The starting design is an 80-residue minibinder that sits against a transposase, or possibly one domain of it, using its second and third helices and the loop between them.

Target sequence: MKTESSLIVRAPPGRQLDLLRGEAARIAKANDVNWCTDRAAIGTRFCFDNDKAKTSFARICDDNGVPYQDG

Starting binder: NNLLKKMIKKMKKFILKNKKKILKRLKKLADKGDKDAEDALILITSYLEMLDSGGEIRENEEQYYGRIMQYEPLIKKILQ

Co-folded model of the target and the binder:
């Protein structure tokens, strides 16, 4: 990924993390950007090509009560 | 690893070939309260959306794809 804007999400493996991956995919497609997930020290890092997609994903985390941080 | 890559490629081809039928039948079972079907539906849907969006799962690749492969018997059964 050439340009990266990322968010570390503290969701355990399972249903919630799967749902968040689906939300990230939909956000990335809607914004025509690439995305990926990566391992962080604590949790899962969601990486997007631009800040708009990251902000949209952060809103999803807020709406679902999922802890997250920039990183 | 070559074996994991071969299994992932075969699984991807199988799921894409049967995409609509898998989703429809998993949803029918999930609507009846089948918890395994409900979990599989969420995972497979997110997997298909990841493929459609060009996403990449860089962490715990073996564990992630292993979870999808664990549902292969259920998926094959519902496709009979």
């Amino acid at each position: 990924m050439k340009t990266e804007s990322s968010l570390i999400v503290r969701a355990p493996p399972g249903r919630q993390l799967d749902l968040l991956r689906g939300e990230a995919a939909r956000i990335a497609k809607a914004n025509d950007v690439n995305w990926c997930t990566d391992r962080a020290a604590i949790g899962t890092r969601f990486c997007f090509d631009n800040d708009k997609a990251k902000t949209s994903f952060a809103r999803i985390c807020d709406d679902n009560g999922v802890p997250y941080q920039d990183g | 690893n070559n074996l994991l890559k071969k299994m992932i490629k075969k699984m991807k081809k199988f799921i894409l070939k049967n995409k609509k039928k898998i989703l429809k039948r998993l949803k029918k079972l999930a609507d009846k309260g089948d918890k395994d079907a409900e979990d599989a539906l969420i995972l497979i849907t997110s997997y298909l959306e990841m493929l459609d969006s060009g996403g990449e799962i860089r962490e715990n690749e073996e564990q992630y794809y292993g979870r999808i492969m664990q549902y292969e018997p259920l998926i094959k059964k519902i496709l009979q």

All structures and binding outcomes here are computed predictions, not measurements.

Binder helix 2 follows a helical stretch of the target, pairing acidic side chains with the target's Arg15, Arg26 and Lys29. The binder's loop makes backbone hydrogen bonds to a target strand at Trp35 and Thr37, and helix 3 forms salt bridges with target Asp18 and Arg21. Each mutant is built from, and compared with, the best design so far, called the parent sequence.

## Mutant 1: I42A

I42A is predicted to give a worse binder. In helix 2, binder Ile42 rests against target Arg15, Asp18 and Leu19, whereas alanine reaches only Leu19. A lone methyl group probably leaves too much of this surface uncovered.

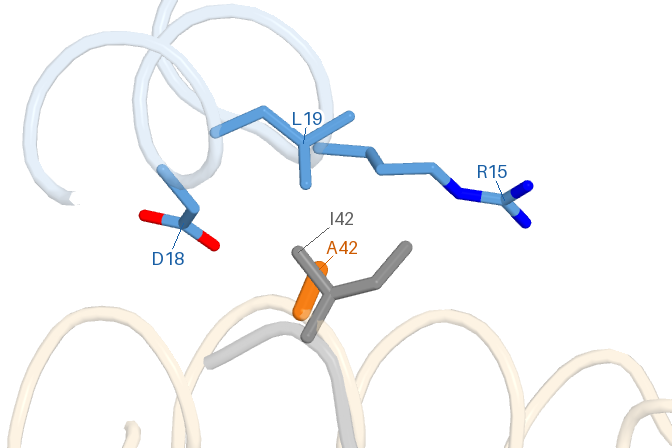
I42A beside target Arg15, Asp18 and Leu19, with the old side chain gray, the new one orange and target residues blue. In every panel, a dashed line is a polar contact in that particular model; the discussion ignores those that don't recur across predictions.

## Mutant 2: L43V

The L43V mutant shows a loss in computed affinity. Valine at this helix 2 position still touches target Asp18, as leucine did, while small contacts shift elsewhere. Its shorter reach and lower preference for helices may both count against it.

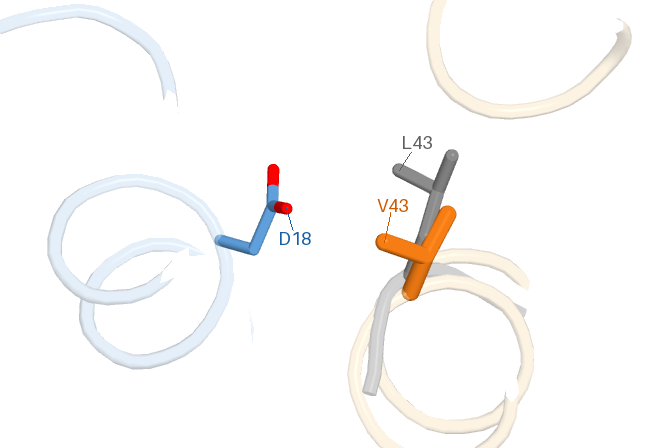
L43V beside target Asp18.

## Mutant 3: I42L

Carrying I42L, the modelled complex appears less stable than that of the parent sequence. Leucine keeps target Arg15 and Leu19 but misses Asp18. Since leucine and isoleucine are the same size, the position of the branch seems to matter as well as bulk.

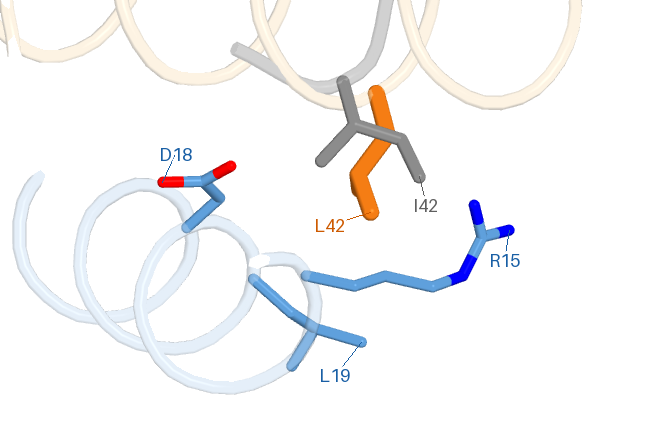
I42L with target Arg15, Asp18 and Leu19.

## Mutant 4: G54S

For G54S, predicted affinity stays about level. Gly54, in the binder's loop, only grazes target Trp35, and serine merely brushes Trp35 and Asn34. The added hydroxyl finds no firm partner, and the swap is not kept.

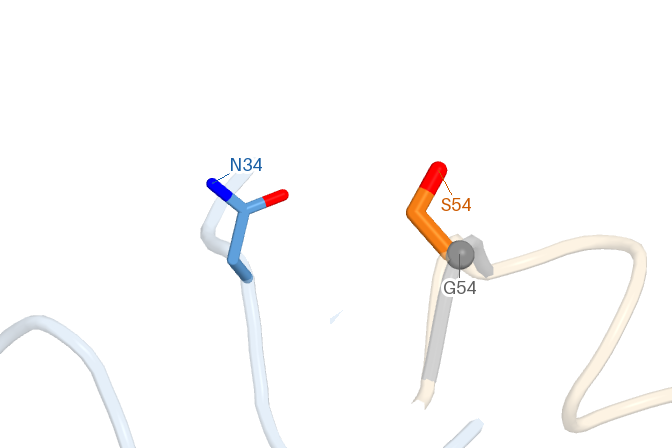
G54S near target Asn34.

## Mutant 5: L43P and R67K

Together, L43P and R67K seem to diminish predicted affinity. In the parent sequence, Leu43 touches target Asp18 and Arg67, in helix 3, forms a salt bridge with it. The mutant cannot be placed reliably on the target. Proline may disrupt helix 2, as it lacks a backbone amide hydrogen, but its effect cannot be separated from the lysine's.

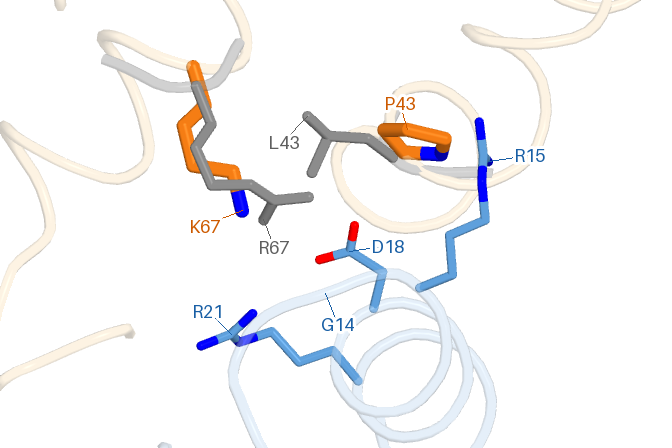
L43P and R67K with target Gly14, Arg15, Asp18 and Arg21.

## Mutant 6: E59D

The predicted consequence of E59D for complex formation is a gain. Near the start of binder helix 3, aspartate preserves glutamate's salt bridge to target Arg21 and hydrogen bond to Thr37, and adds a hydrogen bond to Thr44. Nearby, binder Ile57 comes to rest on target Trp35. The same charge on a side chain one methylene shorter apparently fits better against the strand. E59D enters the parent sequence.

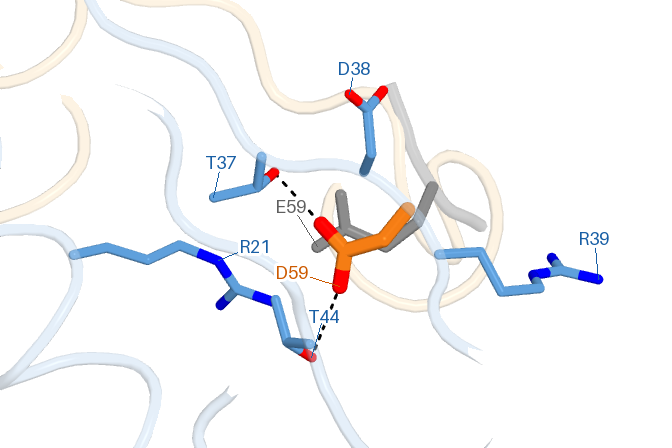
E59D among target Arg21, Thr37, Asp38, Arg39 and Thr44.

## Mutant 7: D52E

D52E is expected to make a worse binder. Binder Asp52, in helix 2, both lies against target Lys29 and pairs with its charge, while glutamate retains only the salt bridge. The longer, more flexible acid may hold the lysine less snugly.

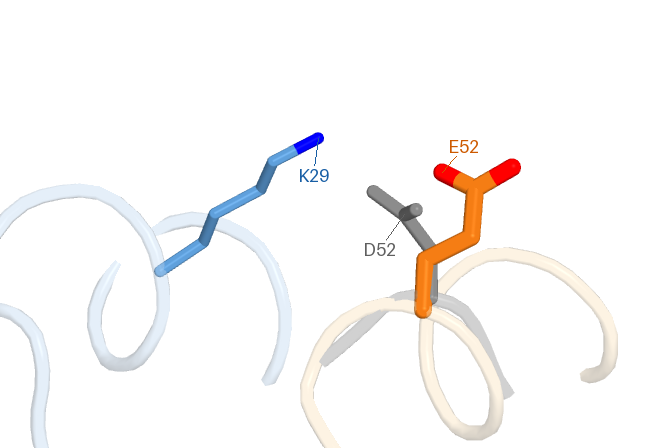
D52E beside target Lys29.

## Mutant 8: D59S

Modelled against the target, D59S shows a loss in affinity. Serine gives up the salt bridge to target Arg21 and the hydrogen bonds to Thr37 and Thr44, and neighbouring binder Arg58 loses bonds to the strand too. Comparing glutamate, aspartate and serine suggests that this site prefers a negative charge on a short side chain.

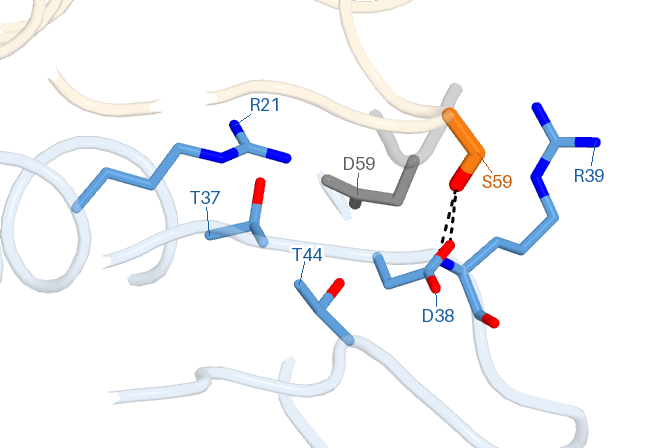
D59S with target Arg21, Thr37 and Thr44.

## Mutant 9: Q63Y

With Q63Y, the predicted complex appears far more stable than the parent's. Binder Gln63, in helix 3, touches only target Pro13. Tyrosine lies against Pro13, Leu17 and Arg21, and hydrogen bonds to Asp18 and the backbone of Gly14. A broad ring tipped with a hydroxyl plausibly suits this mix of nonpolar surface and polar groups.

The binder also resettles: its Ser46 bonds to the target backbone at Asp18 and Gly22, while its Glu56 loses its backbone bonds to the strand. Q63Y is carried forward with E59D.

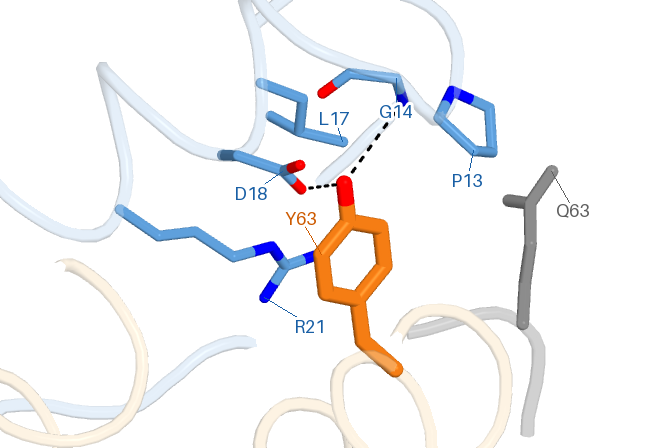
Q63Y with target Pro13, Gly14, Leu17, Asp18 and Arg21, the old binder overlaid on the new pose.

## Mutant 10: I57S

For I57S, computed affinity falls steeply. Ile57, in the binder's loop, leans on target Cys36 in the parent sequence. Losing that nonpolar contact might matter in this setting, but the mutant has no dependable bound structure from which to read a cause.

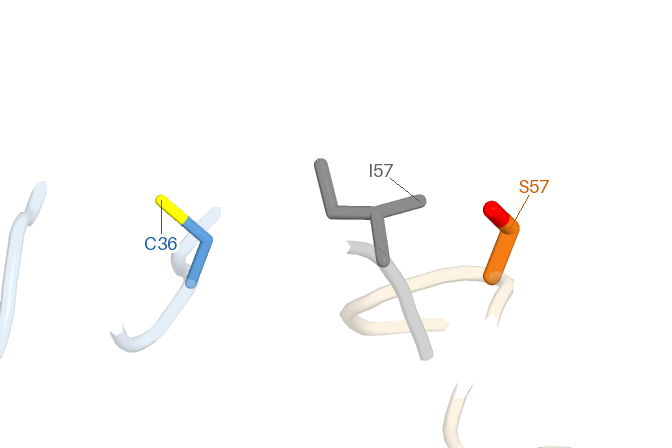
I57S beside target Cys36.

## Mutant 11: R58P and N60T

R58P with N60T seems to diminish modelled affinity greatly. Early in helix 3, binder Arg58 forms salt bridges with target Glu4 and Asp38, and binder Asn60 hydrogen bonds to target Arg21 and Thr37. Proline removes a charge and constrains the backbone, while threonine replaces an amide with a branched alcohol. Either could be responsible, and how the mutant sits is uncertain.

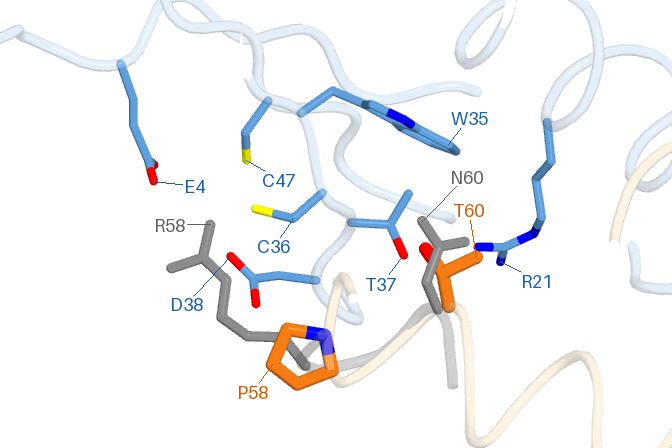
R58P and N60T overlaid on the earlier pose, with target residues including Glu4, Arg21, Thr37 and Asp38.

## Mutant 12: I42F and Y64F

The computed effect of I42F plus Y64F on complex formation is a large loss. In the parent sequence, Ile42 touches target Arg15 and Leu19, and Tyr64, in helix 3, lies against target Arg21. No convincing arrangement emerges for the mutant. A ring at 42 may fit poorly, given that position's sensitivity to shape, but this pair isolates neither swap.

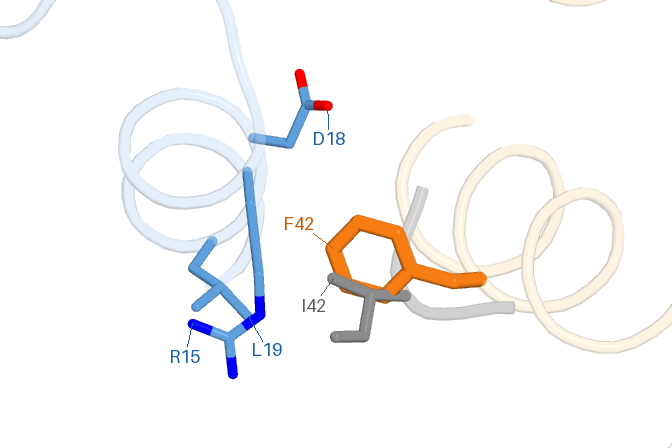
I42F with target Arg15, Asp18 and Leu19.

## Mutant 13: G66N

G66N is probably a neutral change for predicted binding. Neither glycine nor asparagine at this helix 3 position makes a lasting contact with the target, which likely explains the indifference. The parent sequence keeps glycine.

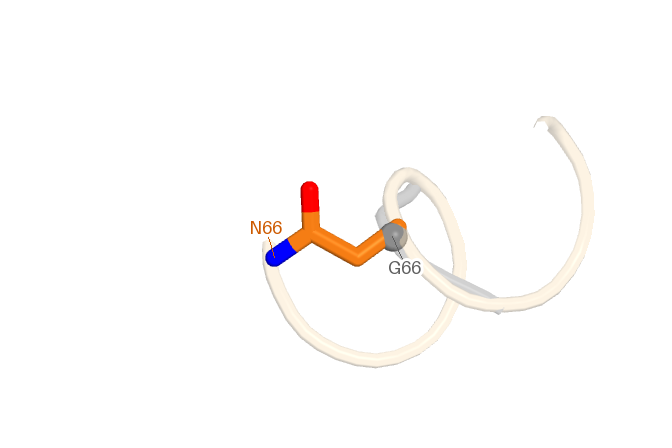
G66N, with no target residue near enough to draw.

## Mutant 14: Y64L

The Y64L mutant shows a large loss in predicted affinity. Binder Tyr64 lies against target Arg21, which leucine hardly reaches. Binder Glu56 regains its backbone bonds to the strand, but other contacts go, including binder Ile57 on target Cys36. An aromatic face can interact favorably with arginine's flat, charged end, and that may be what leucine lacks.

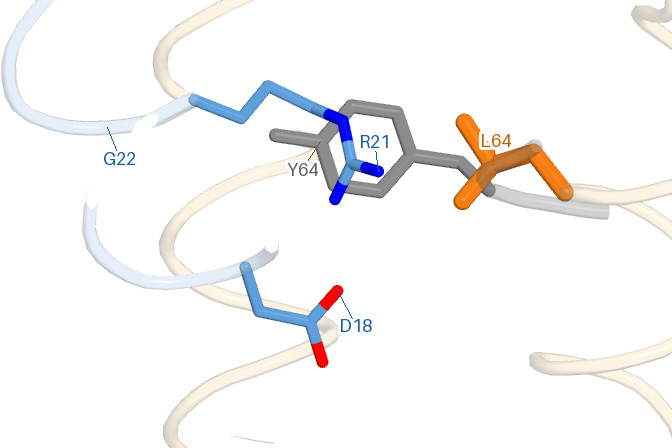
Y64L with target Asp18, Arg21 and Gly22.

## Mutant 15: I57S and Y64F

Carrying I57S and Y64F, the modelled complex appears more stable than the parent's. Binder Ser57 stays against target Cys36 and adds hydrogen bonds to both the backbone and side chain of Thr37. Binder Phe64 keeps a ring on target Arg21, while binder Asn60 and Tyr63 gain contacts with target Thr37 and Asp18, respectively.

I57S alone fares far worse on this same parent, so its effect depends on residue 64. Perhaps removing the tyrosine hydroxyl lets the binder settle where serine can reach its partners, though the contacts do not establish this. Both swaps join the parent sequence.

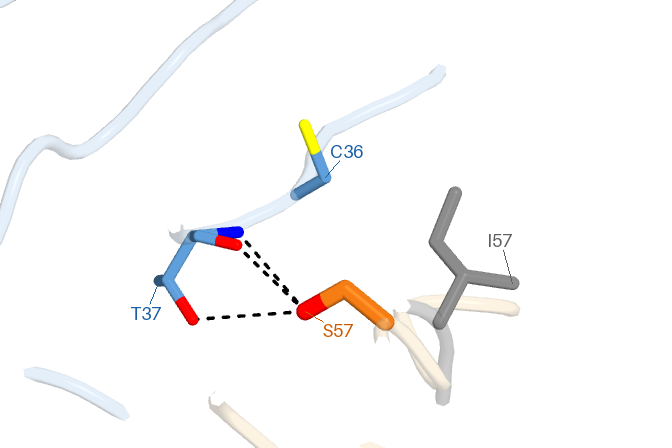
I57S with target Cys36 and Thr37.

## Mutant 16: L43F

For L43F, predicted affinity drops sharply. Phenylalanine still touches target Asp18, but binder Tyr63 loses its bond to that residue's backbone, and binder Asn60 loses a backbone bond to target Thr37. The larger ring may nudge helix 3 out of position. With valine also unfavorable, leucine looks well matched to this space.

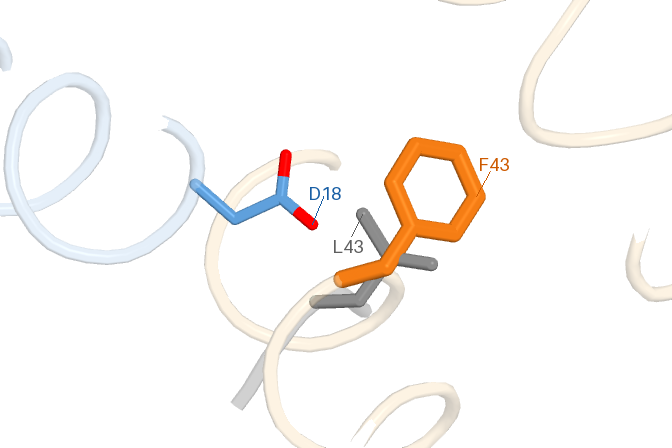
L43F beside target Asp18.

## Mutant 17: L43H and G54V

L43H with G54V seems to cut computed affinity severely. Binder Leu43 touches target Asp18 and binder Gly54 skims target Trp35, but their replacements cannot be located with confidence. Histidine puts a polar ring at a sensitive position, and valine may restrict the loop's backbone. The blame cannot be divided between them.

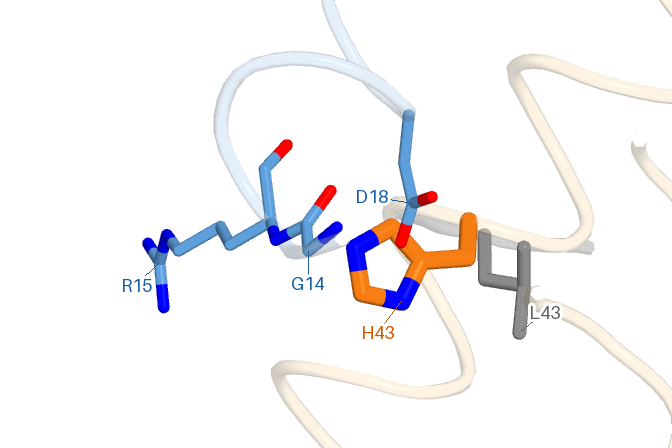
L43H overlaid on the earlier pose, with target Gly14, Arg15 and Asp18.

## Mutant 18: F64D and R67Y

For complex formation, F64D with R67Y brings a large predicted loss. Binder Asp64 trades ring packing on target Arg21 for a salt bridge. Binder Tyr67 gains a hydrogen bond to the backbone of target Gly14 but forfeits arginine's salt bridge with Asp18, and binder Ser57 loses part of its hold on the strand. The new polar contacts apparently fail to repay those lost, although neither swap is tested alone.

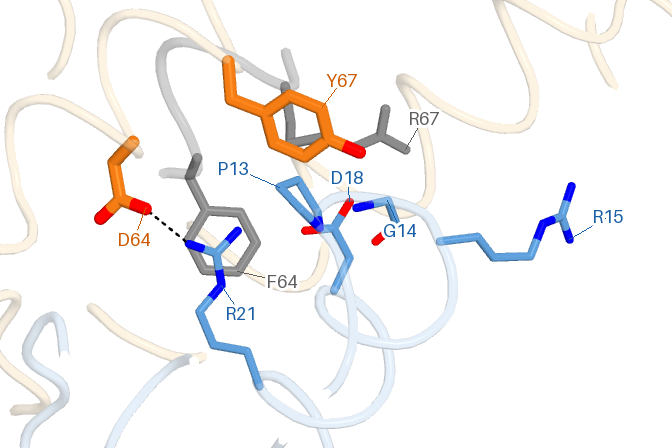
F64D and R67Y with target Pro13, Gly14, Arg15, Asp18 and Arg21.

## Mutant 19: S46M and D52N

S46M with D52N is predicted to make a far worse binder. In helix 2 of the parent sequence, Ser46 hydrogen bonds to the backbone of target Asp18, and Asp52 pairs with target Lys29. Methionine exchanges a hydroxyl for bulk, and asparagine removes a charge. Either could hurt, but the mutant's placement is too uncertain to say more.

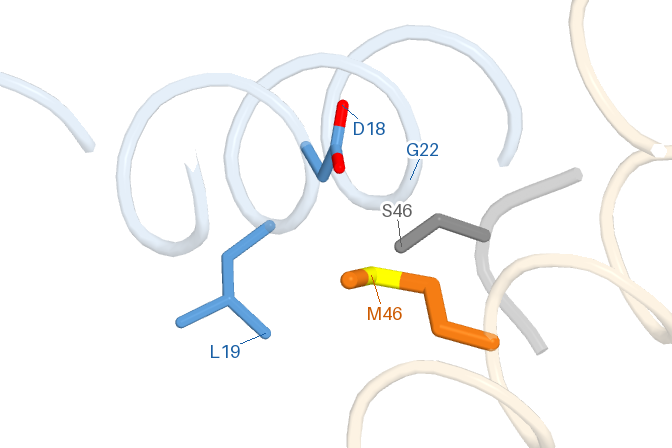
S46M with target Asp18, Leu19 and Gly22.

## What the target favors

The best design overall is mutant 15, which carries I57S, E59D, Q63Y and Y64F. Its interface is confidently modelled, and it is predicted to bind far better than the starting design.

Final binder: NNLLKKMIKKMKKFILKNKKKILKRLKKLADKGDKDAEDALILITSYLEMLDSGGESRDNEEYFYGRIMQYEPLIKKILQ

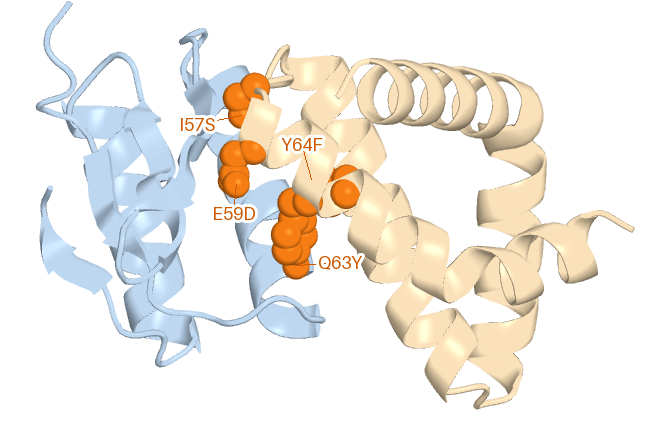
The final complex, with the target pale blue, the binder pale orange and side chains that differ from the start as orange spheres.

The predictions favor a binder that surrounds target Arg21 and Asp18 from helix 3. That means a short acid at 59, an aromatic ring at 64, and tyrosine at 63, the swap with the largest gain. Binder Asn60 and Arg67 add polar contacts there, though each is changed only as part of a pair. In the loop, serine at 57 is favored against target Thr37 when phenylalanine accompanies it at 64.

Along helix 2, the predictions prefer isoleucine at 42, leucine at 43, and aspartate at 52 opposite target Lys29. The best design also retains Ser46 against the target backbone, and its untested Glu38 and Asp39 pair with target Arg15. Modest swaps at binder positions 54 and 66 make little difference. The changes to avoid, as modelled, are reshaping the side chains at 42 or 43, lengthening the acid at 52, removing the charge at 59 or the ring at 64, and probably placing proline in either contacting helix.